# Substitutions in a nanobody against a Bacteroidales protein

The target is the large polyvalent protein-associated domain-containing protein from Bacteroidales.

Target sequence (possibly a single domain): MRINKEEIPRGDTPEEIKKRSDIIWSFYQEWKTENPNQRVYNHRLKDYINVRKISIDETARHASKKYLSTLAVLQLDAILACAKLIKTGKTEKRANQQEFKAMLVMLYECPGIGTVKLLVGIRHKTLLKVQYCITALEVE

Starting nanobody, numbered sequentially along the chain: EVQLVESGGGQVETGGSLRLSCQASGSISSIEFMAWFRQRPGKEREFVATIGIKGGITTYGSSVKGRFTISRDNAKSTVYLQMNSLKPEDTAVYYCYASLLRGPSWGQGTQVTVSS

Backbone model:
């Protein structure tokens, strides 16, 4: 099943944001049935990026706030496989990032959307790379 | 500079197979990995598969897993996409993609049409 982008609301009312969040949540549920290992190899990191409950929750919450960010999430496989590491940064105290020791900032040039930012957390003990959230960056 | 030339597109019936080729030329030592993307009618360009240049590790888009196989012939600087069990929803322009440090290089595209 694939989500028709014509069904994604474009405005910023709470109802529209909620619908985009539901669309993102549903997309990830379908993606998980097609991807039972819940990970995608990234050739730039030479490692897997894992998708977990936090990935879905944070992406649904943040990406749903903008139409283009929601559209970008539908390109999840491309983003996870092809994004390029730009920098390694600190976790943010005011965000749901306590399980991570560091946050990777990655970019992907998404056809039809522009630059997409992918945040990937590195877990403390296991050092697993876990998708945190996806947003589209607006370009001037 | 890298040039990518796709070939092997065409028309095939549902359940059929096609093999796409993409030959890279120019500054090919600068390529980090290669991939296939596609653009279905009225849709955004979407990911199909990647292959690493040295290790040959592959990744597939969710909609093509189990049906498509990406491979590479390093001696010919060519990447292939073997497409089996084709469905009408696989109808698209298929684009070769090369990841370079400064940004991607895209091929011109080759049309694949899967008829009922």
């Amino acid at each position: 099943m694939r989500i028709n982008k014509e069904e994604i609301p474009r405005g910023d009312t709470p109802e529209e944001i909620k619908k985009r969040s539901d669309i993102i949540w549903s997309f990830y549920q379908e993606w998980k049935t097609e991807n039972p290992n819940q990970r995608v190899y990234n050739h730039r990191l030479k490692d897997y990026i894992n998708v977990r409950k936090i990935s879905i929750d944070e992406t649904a919450r943040h990406a749903s706030k903008k139409y283009l960010s929601t559209l970008a999430v539908l390109q999840l496989d491309a983003i996870l496989a092809c994004a390029k590491l730009i920098k390694t940064g600190k976790t943010e105290k005011r965000a749901n990032q306590q399980e991570f020791k560091a946050m990777l900032v990655m970019l992907y040039e998404c056809p039809g959307i522009g630059t997409v930012k992918l945040l990937v957390g590195i877990r403390h003990k296991t050092l697993l790379k876990v998708q945190y959230c996806i947003t589209a960056l607006e370009v001037e | 500079e890298v040039q990518l030339v796709e070939s092997g597109g065409g028309q095939v019936e549902t359940g059929g197979s096609l093999r796409l080729s993409c030959q890279a030329s120019g500054s090919i030592s600068s390529i980090e990995f290669m991939a296939w993307f596609r653009q279905r009618p009225g849709k955004e360009r979407e990911f199909v598969a990647t292959i690493g240049i040295k290790g040959g590790i592959t990744t597939y888009g969710s909609s093509v897993k189990g049906r498509f196989t990406i491979s590479r012939d390093n001696a010919k600087s060519t990447v292939y996409l073997q497409m089996n069990s084709l469905k009408p929803e696989d109808t698209a322009v298929y684009y070769c993609y090369a990841s370079l440090l400064r940004g991607p290089s895209w091929g011109q595209g080759t049309q694949v049409t899967v008829s009922s």

All structures and binding changes here come from a computational model, not from measurements.

## CDR1, CDR2 and the target around Tyr41 and His43

Is G55D, in the binder's CDR2, harmful or helpful? Helpful, according to the prediction. Gly55 has no consistent contact with the target, whereas Asp55 grazes target Tyr41, and binder Thr59 now rests against that same tyrosine. Better packing around Tyr41 may account for the gain. This variant becomes the running best.

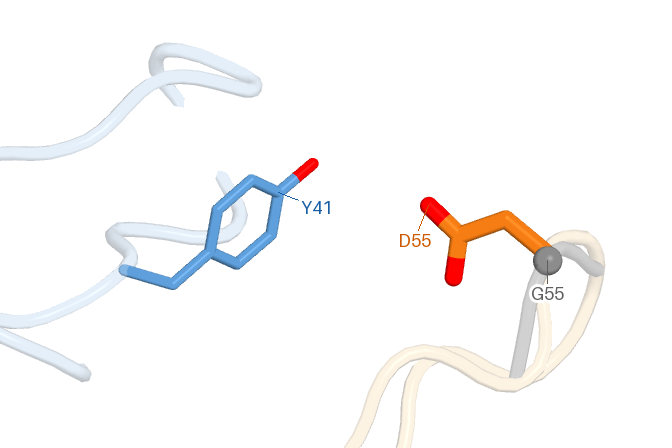
G55D beside target Tyr41, with the old residue in gray, the new side chain in orange and the target in blue. Throughout, dashed lines are the polar contacts of just the one model drawn; the text goes by what most predictions agree on, which may be fewer bonds.

Is the G52D variant predicted to strengthen or weaken binding? It is predicted to weaken it, so CDR2 keeps Gly52. The glycine only brushes target His43, while the aspartate hydrogen-bonds to it and forms a salt bridge with target Lys46. However, binder framework residue Phe47 loses its packing against target Ala81. The new polar bonds may not repay the cost of fitting a side chain here.

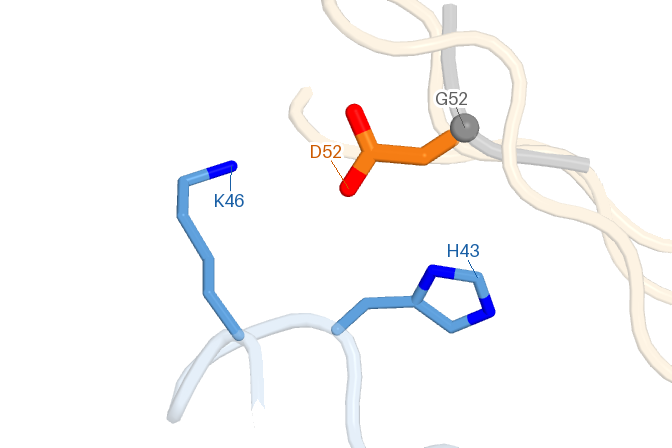
G52D with target His43 and Lys46.

Is the F33G variant expected to bind the target worse? Yes, far worse, and it is discarded. Phe33 in CDR1 lies against target His43 and Cys82. With glycine there, the model cannot place the binder reliably, so the new contacts are unknown. The aromatic ring probably supplies packing that helps seat the nanobody.

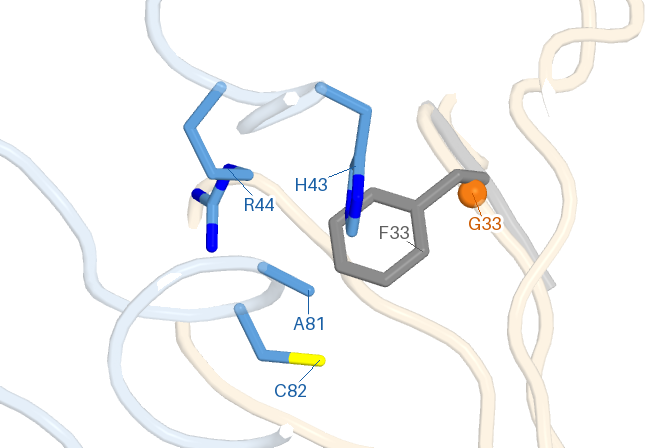
F33G with target His43, Arg44, Ala81 and Cys82.

Could T59L in CDR2 weaken the interaction? Yes, the model suggests it does, and Thr59 stays. The threonine sits against target Tyr41, but leucine meets target Val40 instead, and binder Phe47 loses contact with target Ala81. A close approach of like charges, binder Arg40 and target Arg2, also disappears without rescuing the variant. Leucine may be too long for this site.

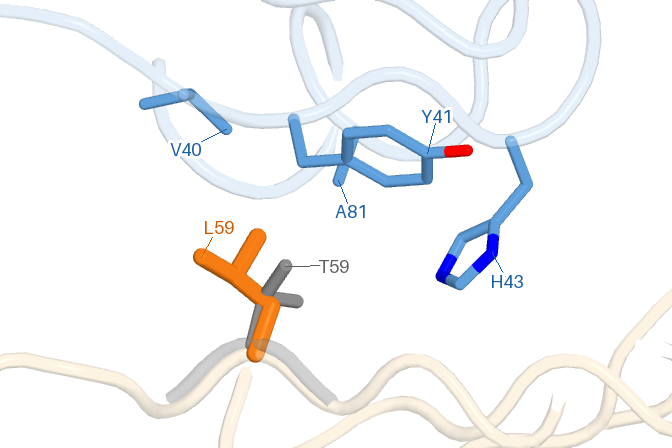
T59L with target Val40, Tyr41, His43 and Ala81.

How does predicted affinity change with T59I? It falls, and the running best is unchanged. Isoleucine keeps threonine's contact with target Tyr41 and also reaches target His43 and Ala81, while binder Leu101 gains a backbone hydrogen bond to target Lys84. Yet binder Phe47 again comes away from Ala81. The larger side chain may be making its contacts at a neighbor's expense.

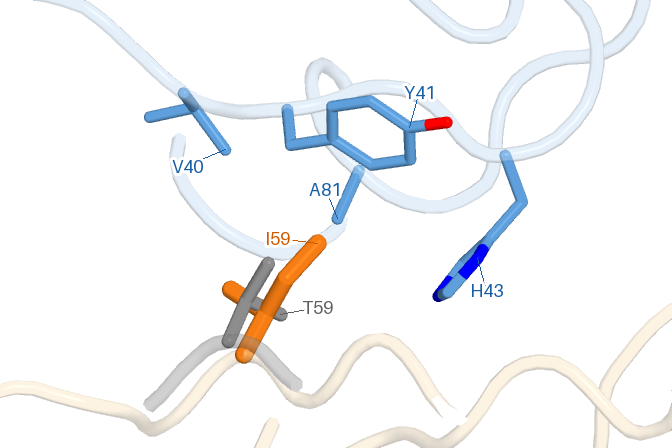
T59I with target Val40, Tyr41, His43 and Ala81.

## The CDR3 loop

In which direction does L101E push predicted binding? Nowhere much, and Leu101 is kept. The leucine skims target Arg44 and Lys84. Glutamate makes a backbone hydrogen bond to Lys84, and binder Arg40 is no longer close to target Arg2. The new negative charge forms no salt bridge with either basic neighbor, which may be why it adds so little.

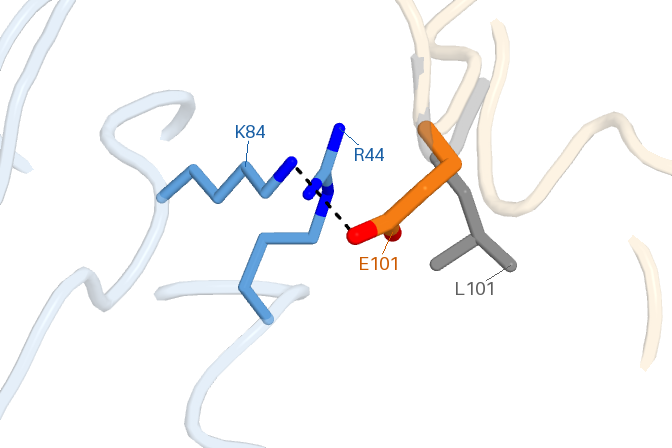
L101E with target Arg44 and Lys84.

Is R102K harmful or helpful? Neither, the model indicates, so Arg102 remains. Neither arginine nor lysine holds a lasting contact with the target from this position. Exchanging one long, positive side chain for another presumably changes little that the target can sense.

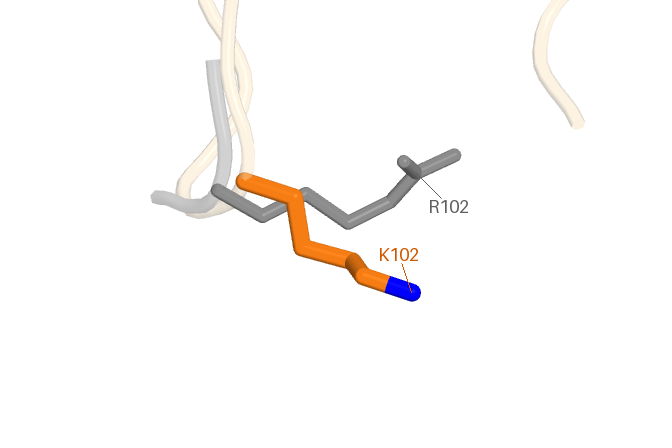
R102K, with no target residue near enough to be drawn.

## Around target His43 and Cys82

Is the T50S variant predicted to strengthen or weaken binding? It is predicted to strengthen it. Like threonine, serine at this CDR2 position lies against target His43 and hydrogen-bonds to it. Binder Phe47 gains packing with target Cys82, although binder Thr59 loosens from target Tyr41 and binder Ser62 loses a hydrogen bond to target Glu34. Removing a methyl group while keeping the hydroxyl may let the surfaces settle closer. The running best is now G55D+T50S.

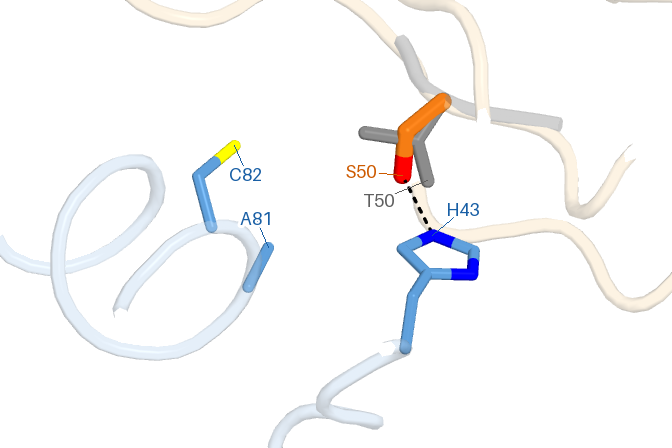
T50S with target His43, Ala81 and Cys82.

Is the Y97T variant expected to bind worse? Yes, worse, so CDR3 keeps Tyr97. The tyrosine has only glancing contact with target Cys82 and Tyr108, and threonine has none that persists. Binder Phe37 loses its packing with target Tyr108, as does binder Phe47 with target Ala81 and Cys82. New contacts from binder Phe33 to target Arg44 and binder Thr59 to target Ala81 do not compensate. The tyrosine may brace the framework aromatics.

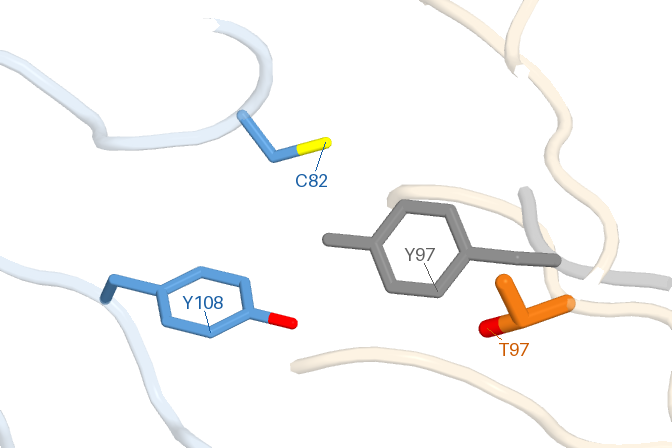
Y97T with target Cys82 and Tyr108.

Could S50L weaken the interaction? Yes, it is predicted to, and Ser50 stays. Leucine still touches target His43 but cannot make serine's hydrogen bond. Binder Ile57 and Thr59 pick up contacts with His43, and binder Phe33 with target Arg44. Meanwhile, binder Phe37 parts from target Tyr108, and binder Phe47 from target Ala81 and Cys82. Both the missing hydroxyl and the extra bulk plausibly contribute.

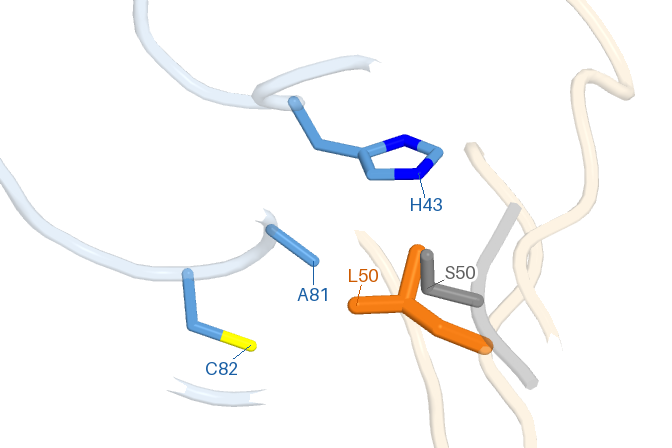
S50L with target His43, Ala81 and Cys82.

## CDR2 and CDR3 along target Val40 to Lys46

What happens to predicted affinity with L100A? It holds about steady, and the substitution is not carried forward. Leu100 in CDR3 makes a backbone hydrogen bond to target Arg44, whereas alanine merely grazes that residue. Binder Lys65 also loses its hydrogen bond to target Asn35. The contacts do not explain why these losses cost so little.

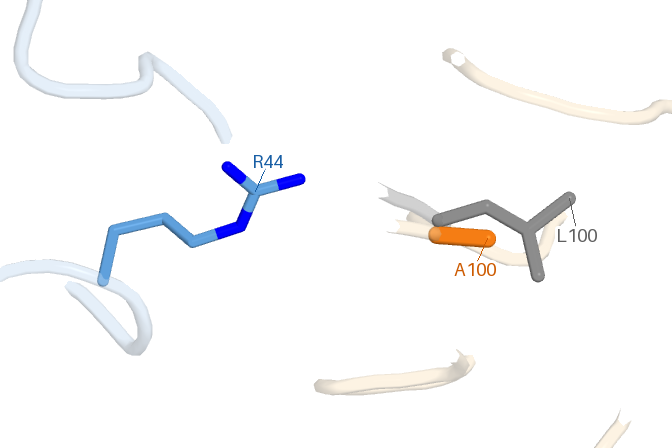
L100A with target Arg44.

In which direction does G52Q push predicted binding? Steeply downward, so Gly52 remains. Glutamine turns glycine's faint contact with target His43 into packing and a hydrogen bond, while binder Ser62 trades a hydrogen bond with target Asn35 for one with target Glu34. These changes do not account for so large a drop. Since aspartate also fares poorly, the site may need glycine's small size or backbone flexibility.

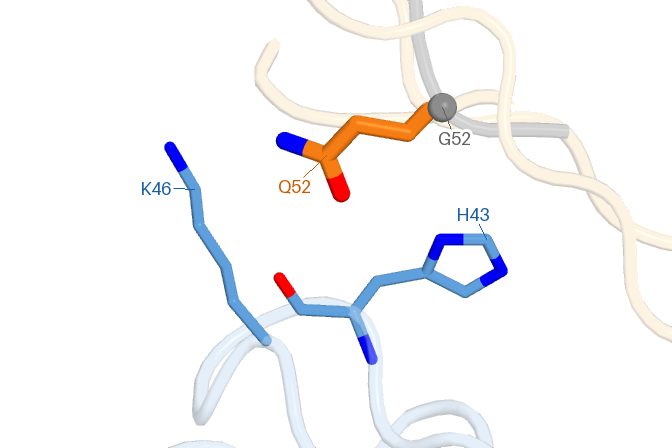
G52Q with target His43 and Lys46.

Is L100R harmful or helpful? Harmful, by the model's estimate, and it is set aside. Arginine preserves leucine's backbone hydrogen bond to target Arg44, but binder Phe37 loses contact with target Tyr108. A positive side chain near Arg44 may be repelled and shift the binder.

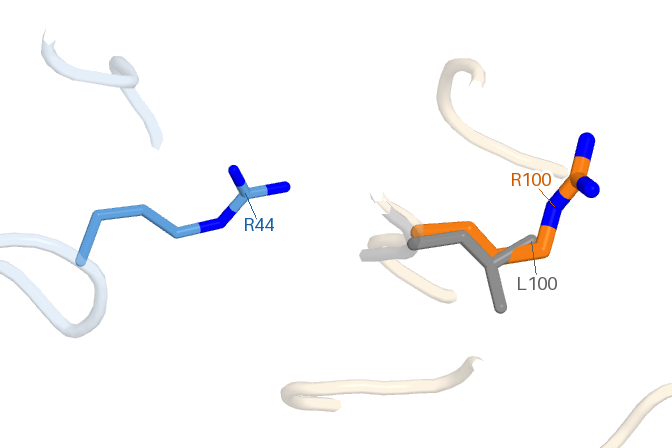
L100R with target Arg44.

Is the T59V variant predicted to strengthen or weaken binding? It is predicted to strengthen it, and T59V joins the running best. With Ser50 in place, Thr59 only brushes target Val40, Tyr41, His43 and Ala81, whereas valine nestles against Tyr41 and Ala81. Valine replaces threonine's hydroxyl with a methyl at nearly the same size, which probably adds hydrophobic contact without crowding. Binder Phe47 keeps the Ala81 contact that it loses with leucine or isoleucine here, though those variants also lack T50S.

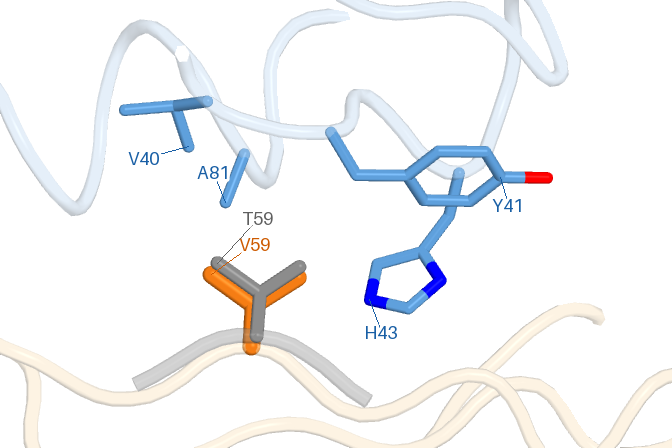
T59V with target Val40, Tyr41, His43 and Ala81.

Is the L100Q variant expected to bind worse? No, about equally, and Leu100 is retained. Glutamine makes the same backbone hydrogen bond to target Arg44 as leucine. Taken with the alanine and arginine variants, this suggests that the position accepts varied neutral side chains more readily than a positive one.

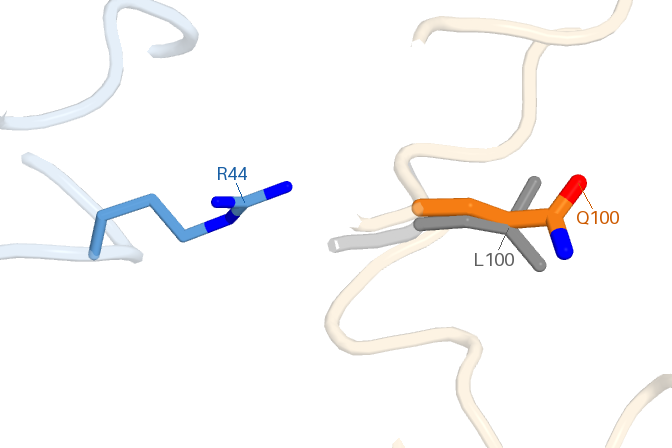
L100Q with target Arg44.

## The whole interface

The best design overall is G55D+T50S+T59V. It has a confidently modelled interface and is predicted to bind far better than the starting nanobody.

Its sequence: EVQLVESGGGQVETGGSLRLSCQASGSISSIEFMAWFRQRPGKEREFVASIGIKDGITVYGSSVKGRFTISRDNAKSTVYLQMNSLKPEDTAVYYCYASLLRGPSWGQGTQVTVSS

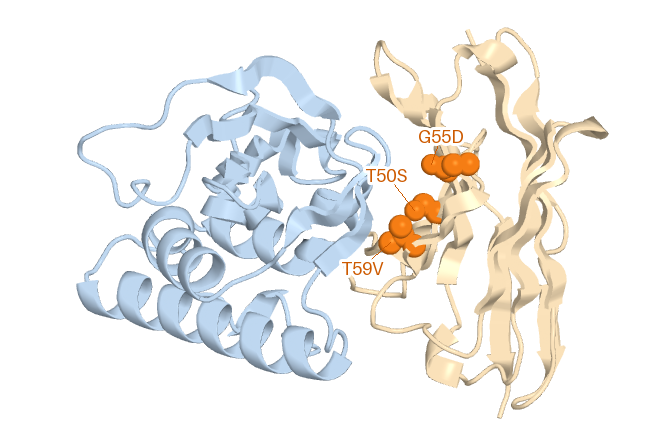
The final complex, with the target in pale blue, the binder in pale orange and the side chains changed by G55D+T50S+T59V as orange spheres.

The predictions favor a binder that presents aromatic side chains to this target. Binder Phe33 covers target His43 and Cys82, while framework Phe37 and Phe47, perhaps supported by binder Tyr97, cover the target's helix from Asp77 to Cys82 and nearby Tyr108. Polar links accompany this packing, including salt bridges from binder Glu32 to target Arg44 and binder Glu44 to target Lys5, although no variant tests them directly.

In CDR2, the predictions favor compact residues: a small hydroxyl at 50 for target His43, glycine at 52, aspartate over glycine at 55, and a small branched hydrophobe at 59 for target Tyr41 and Ala81. Binder positions 100 to 102 appear more tolerant.

They disfavor removing the rings at binder positions 33 and 97, adding a side chain at 52, adding bulk at 50 or 59, and placing a positive charge at 100. Extra local contacts are a poor guide to predicted affinity, especially when Phe37 or Phe47 loses packing in exchange.